Researcher: An aspartate on one of the target's helices sits right against the nanobody's CDR3 loop. The target is a group I truncated hemoglobin from an uncultured Roseobacter species, and numbering runs sequentially along each chain.

Target: MSSTFQKYGGFGAVSRVVLSFYEKVLDSDIVGHHFDGVDMPPLMDHQTKFVSALMGGPHAMTDDRLAHVHHALEITVAEFEEIVGLLSEAMREHGMAEADIRQVARDFEARRGFILRPGVQ

Starting nanobody: QVQLVETGGGLVQPGGSLRLSCAASGFSFGFRAMGWARQVPGKGLEWVSYIDVFGDAQYQDSVKGRFTISRDNAKSTVYLQMNSLKPEDTAVYYCATGGARRFRNLEGLSWGQGTQVTVSS

Predicted structure:
């Protein structure tokens, strides 16, 4: 296995994690309101590709495109931290080892500046 | 706004069957857990069954083997097939949606208006 992505079963496994993640996100009192009225299937597809890339899978999106897609979401620091926690919980529920979860979370946090810019379209 | 509309309640003899339906709107149905709780006369709400976003069902012990929950994401509808009904199943049955973790303690869910099920000779 050359990557965390392959270790845990590729796109199929990642899509299950992402579905679990978004169920938690929509249920969150902290961040759920950002997703009212959002067309969820395309968002899930984008996030599956994004999380796959964080795990060493195929690169489907550049950092510039990631920032462009996410800048419409005005996410506070506290909301970002909630999102990271929910993603970590989803990964744990789907059997990922803690060391691998921490590495994915760190990589996600490293992209914080592309995600947290409030009000940028 | 979340809207949940229950149908299918009524009067049935012991040993009989009913199928409850819950039509949902105002949220991304495939990204939320769905379930049922009941208000037994003189008692508080108790959870009955829930089905997560993966289609995995959970049941209270008193209904296991008699009740079957299912969901049809294309129709935004959840069902509860109730077989071998007993007088103690008499209650107002409520459809609910939220995170799967919310169904055992019934906190933080969105609720329908309820449908009466009466099991009596």
């Amino acid at each position: 296995m050359s990557s965390t992505f392959q270790k845990y079963g590729g796109f199929g496994a990642v899509s299950r994690v992402v579905l679990s993640f978004y169920e938690k996100v929509l249920d969150s009192d902290i961040v759920g309101h950002h997703f009212d009225g959002v067309d969820m299937p395309p968002l899930m597809d984008h996030q599956t590709k994004f999380v796959s890339a964080l795990m060493g899978g195929p690169h489907a999106m550049t950092d510039d495109r990631l920032a462009h897609v996410h800048h419409a979401l005005e996410i506070t620091v506290a909301e970002f931290e909630e999102i990271v926690g929910l993603l970590s919980e989803a990964m744990r529920e789907h059997g990922m080892a803690e060391a691998d979860i921490r590495q994915v979370a760190r990589d996600f946090e490293a992209r914080r500046g592309f995600i947290l810019r409030p009000g940028v379209q | 706004q979340v809207q949940l509309v229950e149908t299918g309640g009524g009067l049935v003899q012991p040993g009989g069957s009913l199928r409850l339906s819950c039509a949902a709107s105002g949220f991304s149905f495939g990204f939320r857990a769905m379930g049922w709780a009941r208000q037994v006369p003189g008692k508080g709400l108790e959870w009955v069954s829930y089905i997560d976003v993966f289609g995995d069902a959970q049941y209270q012990d008193s209904v296991k083997g008699r009740f079957t929950i299912s969901r049809d994401n294309a129709k935004s509808t959840v069902y509860l097939q109730m077989n071998s009904l007993k007088p103690e199943d008499t209650a107002v049955y409520y459809c609910a949606t939220g995170g799967a973790r919310r169904f055992r303690n019934l906190e933080g869910l969105s609720w329908g208006q309820g449908t009466q099920v009466t099991v009596s000779s």

How do they meet?

Modeller: Every structure and effect here is computed, and none is measured. That aspartate, Asp27, meets the binder's Gly99, Arg101 and Arg102, while binder Phe31 rests on a hydrophobic patch that includes target Leu19, Met40 and Met44. Each mutant is built from and compared with the best design so far, the reference.

Researcher: Say we put S28W into CDR1. Gain, loss or no real change in binding?

Modeller: A predicted gain, and it is carried forward. Ser28 touches only target Met40. Tryptophan spreads over Asp39, Met40 and Pro41 and hydrogen-bonds to the Val38 backbone, so this surface seems to suit a broad ring bearing a donor.

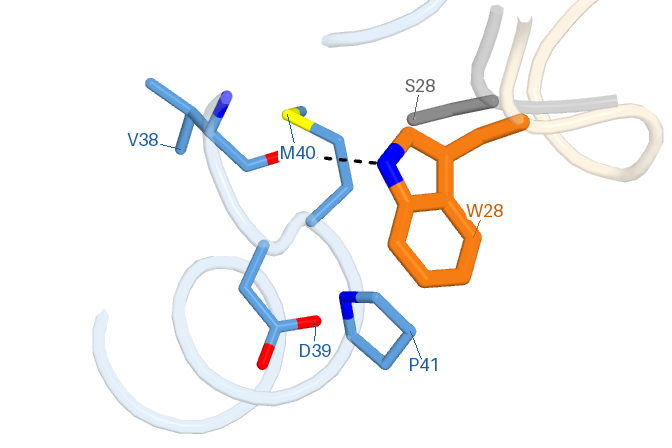
S28W beside target Val38, Asp39, Met40 and Pro41, with the old side chain gray, the new one orange and target residues blue. Dashes in these pictures mark polar contacts in a single prediction; some don't hold up in repeat predictions, and the text doesn't count them.

Researcher: Would W28T lose grip on the target?

Modeller: Yes, its predicted grip loosens sharply, and no reliable bound arrangement emerges. Threonine is probably too short to cover the target from Val38 to Pro41 as tryptophan does.

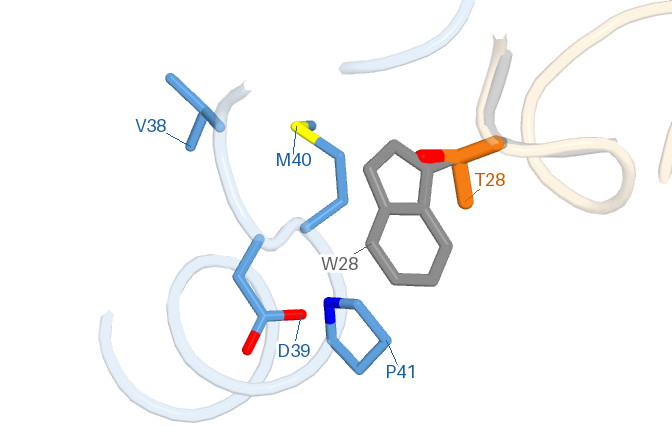
W28T beside target Val38, Asp39, Met40 and Pro41.

Researcher: True or false: G108L, in CDR3, outperforms the reference.

Modeller: False, it is predicted to do far worse. Gly108 has no lasting contact with the target, and the mutant cannot be placed with confidence, so contacts leave this unexplained.

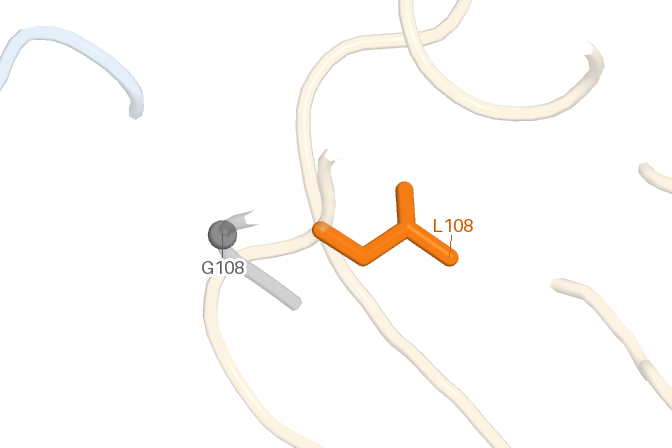
G108L, with no target residue close enough to draw.

Researcher: Does F54S, in CDR2, bring a gain, a loss or neither?

Modeller: A large predicted loss, with no convincing binding mode. Phe54 lies against target Arg16, Leu19, Ser20 and His94. Serine presumably gives up that packing without supplying enough in return.

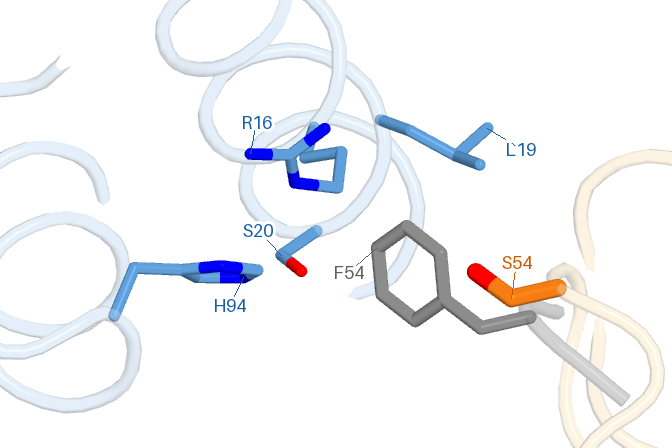
F54S beside target Arg16, Leu19, Ser20 and His94.

Researcher: Would G99S, in CDR3, loosen the grip?

Modeller: Yes, the modelled grip weakens. Serine keeps glycine's backbone hydrogen bond to target Asp27, presses against that residue and adds a bond to Glu23. The added contacts do not explain a loss, though the loop may prefer glycine's flexibility.

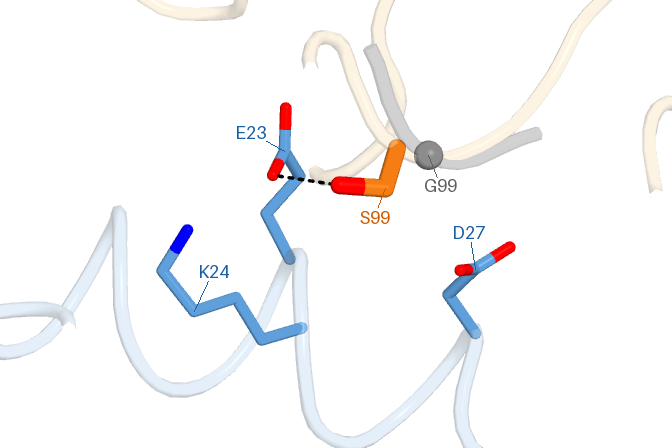
G99S beside target Glu23, Lys24 and Asp27.

Researcher: True or false: A100S, next along CDR3, beats the reference.

Modeller: True in the prediction, and it joins Trp28 in the reference. Alanine bonds to target Glu23 through its backbone alone. Serine keeps that link and adds a hydrogen bond from its hydroxyl, a plausible fit for a carboxylate.

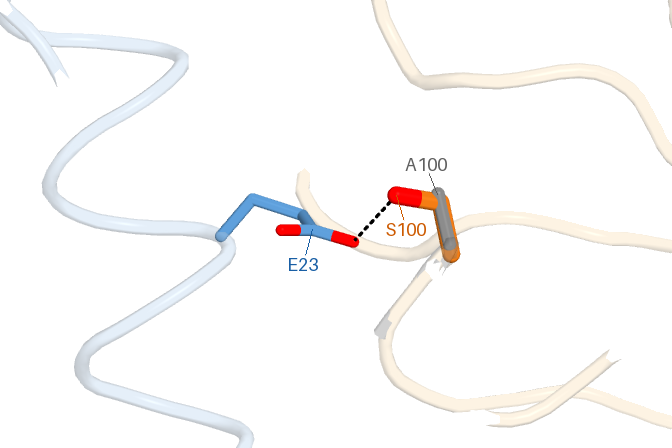
A100S beside target Glu23.

Researcher: Say we make W28S in this reference. Gain, loss or no change?

Modeller: A large computed loss. Serine retains contact with target Met40 but gives up Asp39, Pro41 and the Val38 backbone bond. Ser100 apparently cannot make up for that.

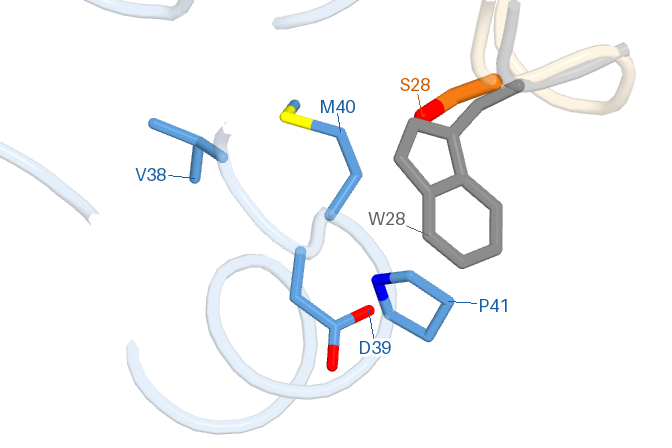
W28S beside target Val38, Asp39, Met40 and Pro41.

Researcher: Would the F54N mutant lose grip?

Modeller: No, its predicted grip tightens, and Asn54 is kept. It gives up the ring's contacts with target Leu19 and His94, but still leans on Arg16 and hydrogen-bonds to the Arg16 backbone and to Ser20. Its amide may reach partners that serine cannot.

Elsewhere, binder Val53 gains a backbone bond to target Glu23, binder Asp52 comes near that same acid, and binder Phe31 loses touch with target Tyr22. The benefit may therefore not be purely local.

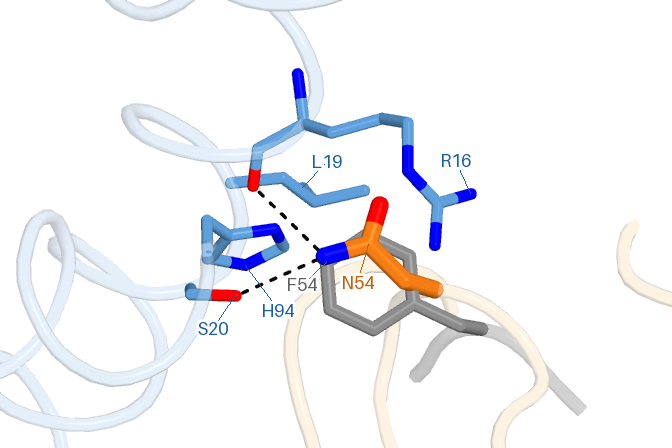
F54N beside target Arg16, Leu19, Ser20 and His94.

Researcher: True or false: S100P outperforms the reference.

Modeller: False, it is expected to bind far worse. Proline touches target Glu23 but loses both of serine's hydrogen bonds to it. That fits a residue with neither a hydroxyl nor a backbone NH to donate.

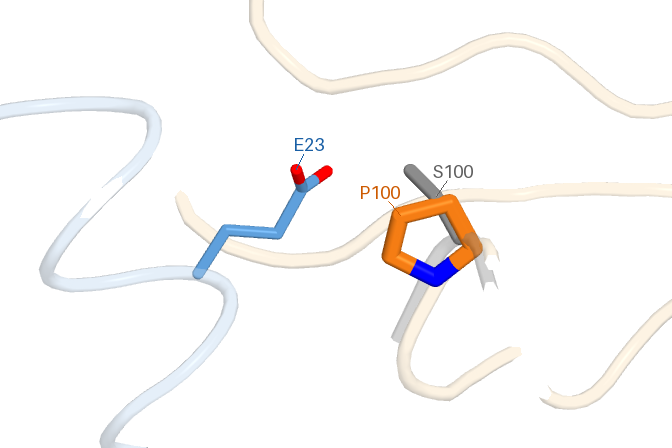
S100P beside target Glu23.

Researcher: Gain, loss or no real change for D56N, in CDR2?

Modeller: No real change is predicted, so Asp56 stays. Its salt bridge to target Arg16 disappears, and asparagine finds no consistent partner, which suggests that the bridge contributes little overall.

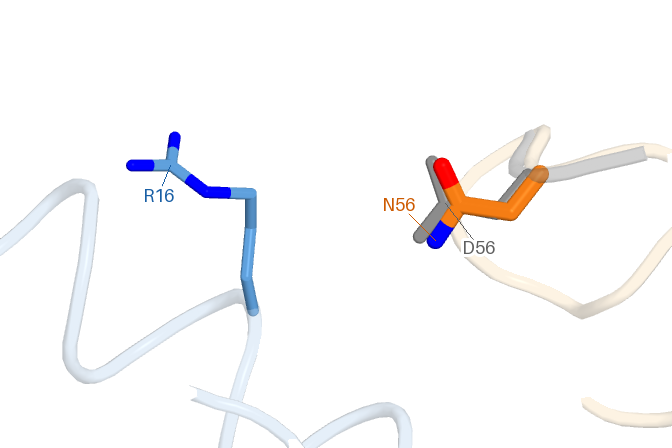
D56N beside target Arg16.

Researcher: Would S100H weaken the hold?

Modeller: No, the modelled hold is about the same, and Ser100 remains. Histidine preserves backbone and side-chain bonds to target Glu23, rests against it and also bonds to Glu93. Binder Phe31 regains target Tyr22, while binder Arg101 pairs with target Glu89 but approaches the positively charged Lys24. These effects may cancel.

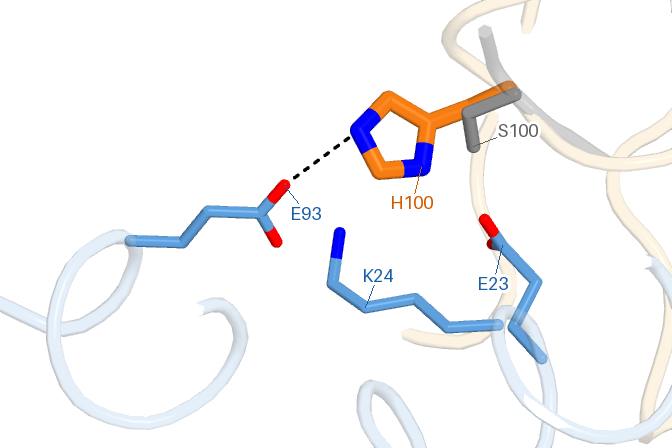
S100H beside target Glu23, Lys24 and Glu93.

Researcher: True or false: S100K beats the reference.

Modeller: False, it falls far behind in the prediction, with no trustworthy complex. Lysine might seem a natural partner for target Glu23, but its long chain may fail to reproduce serine's close hydrogen bond, and target Lys24 could repel it.

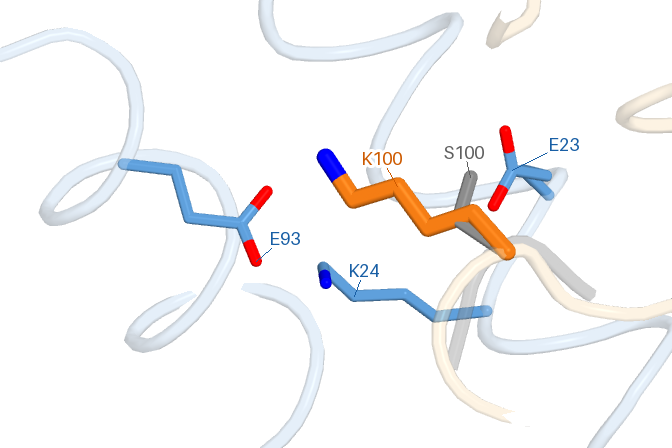
S100K laid onto the earlier design's pose, beside target Glu23, Lys24 and Glu93.

Researcher: Suppose we introduce W28F. Gain, loss or neither?

Modeller: A predicted loss. Phenylalanine still covers target Met40 and Pro41, but misses Asp39 and has no ring NH for the Val38 backbone. An aromatic ring alone seems to do only part of tryptophan's job.

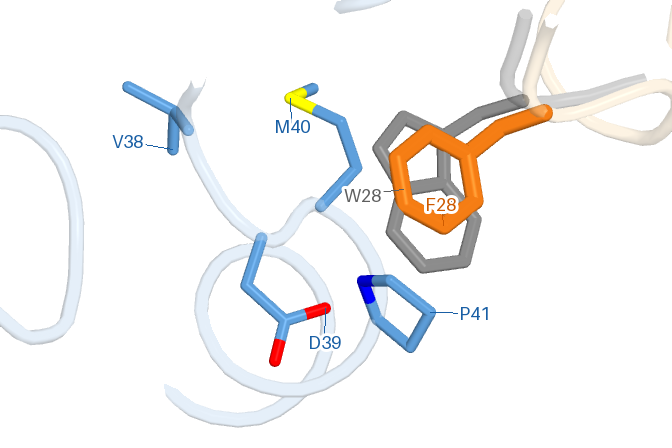
W28F beside target Val38, Asp39, Met40 and Pro41.

Researcher: Would V53N, in CDR2, lose grip?

Modeller: Yes, the computed grip is much looser, and the binder's placement becomes uncertain. Val53 nestles against target Leu19 and Glu23, with a backbone bond to the latter. A polar amide is probably a poor neighbour for that leucine.

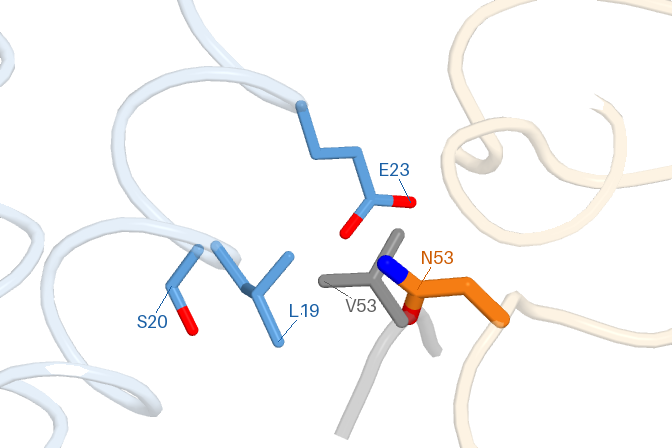
V53N beside target Leu19, Ser20 and Glu23.

Researcher: True or false: D52E, also in CDR2, outperforms the reference.

Modeller: False, it is predicted to do far worse, and no dependable pose results. Asp52 already sits close to target Glu23. A longer acid may push the negative charges closer together or crowd the interface.

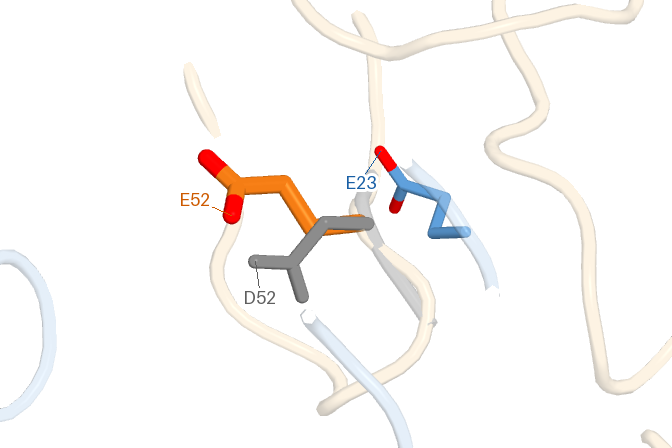
D52E laid onto the earlier design's pose, beside target Glu23.

Researcher: Say we put R102Q into CDR3. Gain, loss or no change?

Modeller: A large predicted loss, leaving the bound geometry unresolved. In the reference, Arg102 forms salt bridges with target Asp27 and Asp29, lies against Asp27 and bonds to its backbone. Neutral glutamine cannot form those bridges, which is the likely cost.

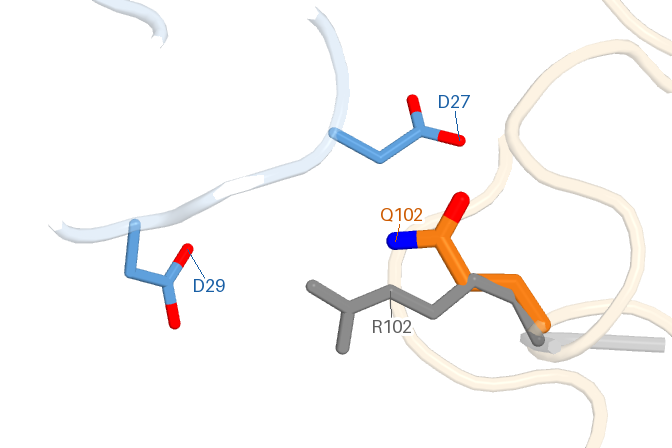
R102Q beside target Asp27 and Asp29.

Researcher: Would A33G, in CDR1, loosen the grip?

Modeller: Yes, it is expected to loosen. Both alanine and glycine only graze target Glu23, and binder Asp52 no longer sits close to that acid, which should if anything help. The contacts do not account for this result.

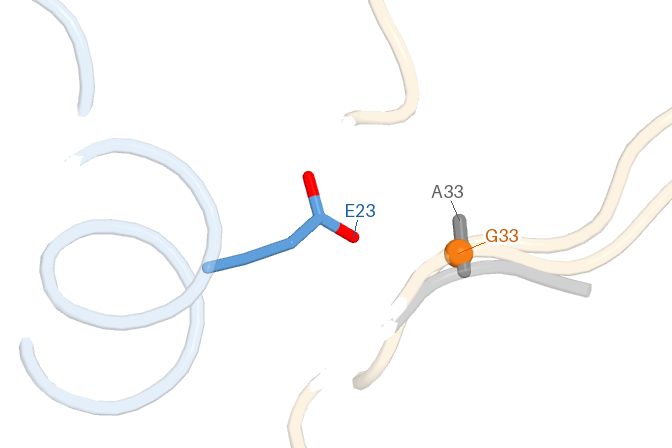
A33G beside target Glu23.

Researcher: True or false: W28S, now alongside Asn54, beats the reference.

Modeller: False, its predicted binding is weaker. Serine only brushes target Met40, and tryptophan's broad packing and Val38 backbone bond are gone. The preference for tryptophan appears to hold in this background too.

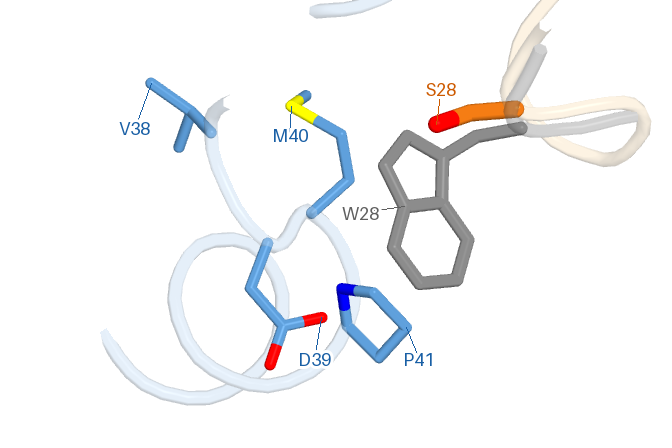
W28S beside target Val38, Asp39, Met40 and Pro41.

Researcher: Which design is best overall?

Modeller: The one carrying S28W, F54N and A100S. It is predicted to bind far better than the starting nanobody, with moderate confidence in its interface.

Final nanobody: QVQLVETGGGLVQPGGSLRLSCAASGFWFGFRAMGWARQVPGKGLEWVSYIDVNGDAQYQDSVKGRFTISRDNAKSTVYLQMNSLKPEDTAVYYCATGGSRRFRNLEGLSWGQGTQVTVSS

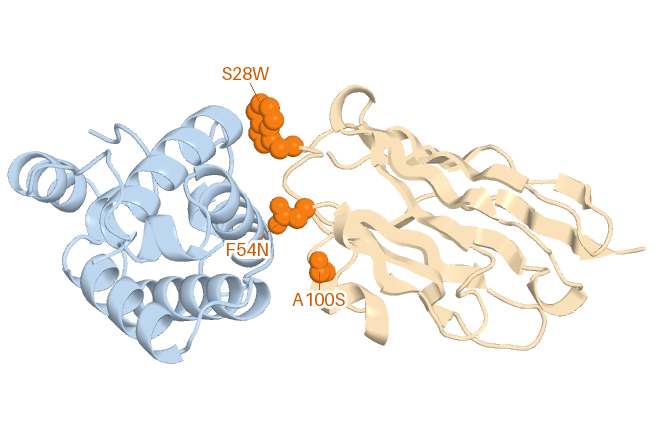
The final complex, with the target pale blue, the binder pale orange and the side chains that differ from the start as orange spheres.

Researcher: What does this target want from a binder?

Modeller: In CDR1, the predictions favor tryptophan at 28, covering target Asp39 to Pro41 and bonding to the Val38 backbone. Binder Phe31 occupies the adjoining hydrophobic patch, though no replacement tests it. In CDR2, they favor nonpolar valine at 53 against target Leu19, and asparagine at 54 for target Arg16 and Ser20. In CDR3, they favor serine or histidine at 100, bonding to target Glu23 through both backbone and side chain, and arginine at 102 for target Asp27 and Asp29. The salt bridge from binder Asp56 looks dispensable.

On the binder, the predictions disfavor smaller residues at 28, glycine at 33, a longer acid at 52, asparagine at 53, serine at 54, proline or lysine at 100, and neutral glutamine at 102. They also favor keeping Gly99 and Gly108 over the replacements tried, and Gly99 shows that extra contacts need not mean better predicted binding.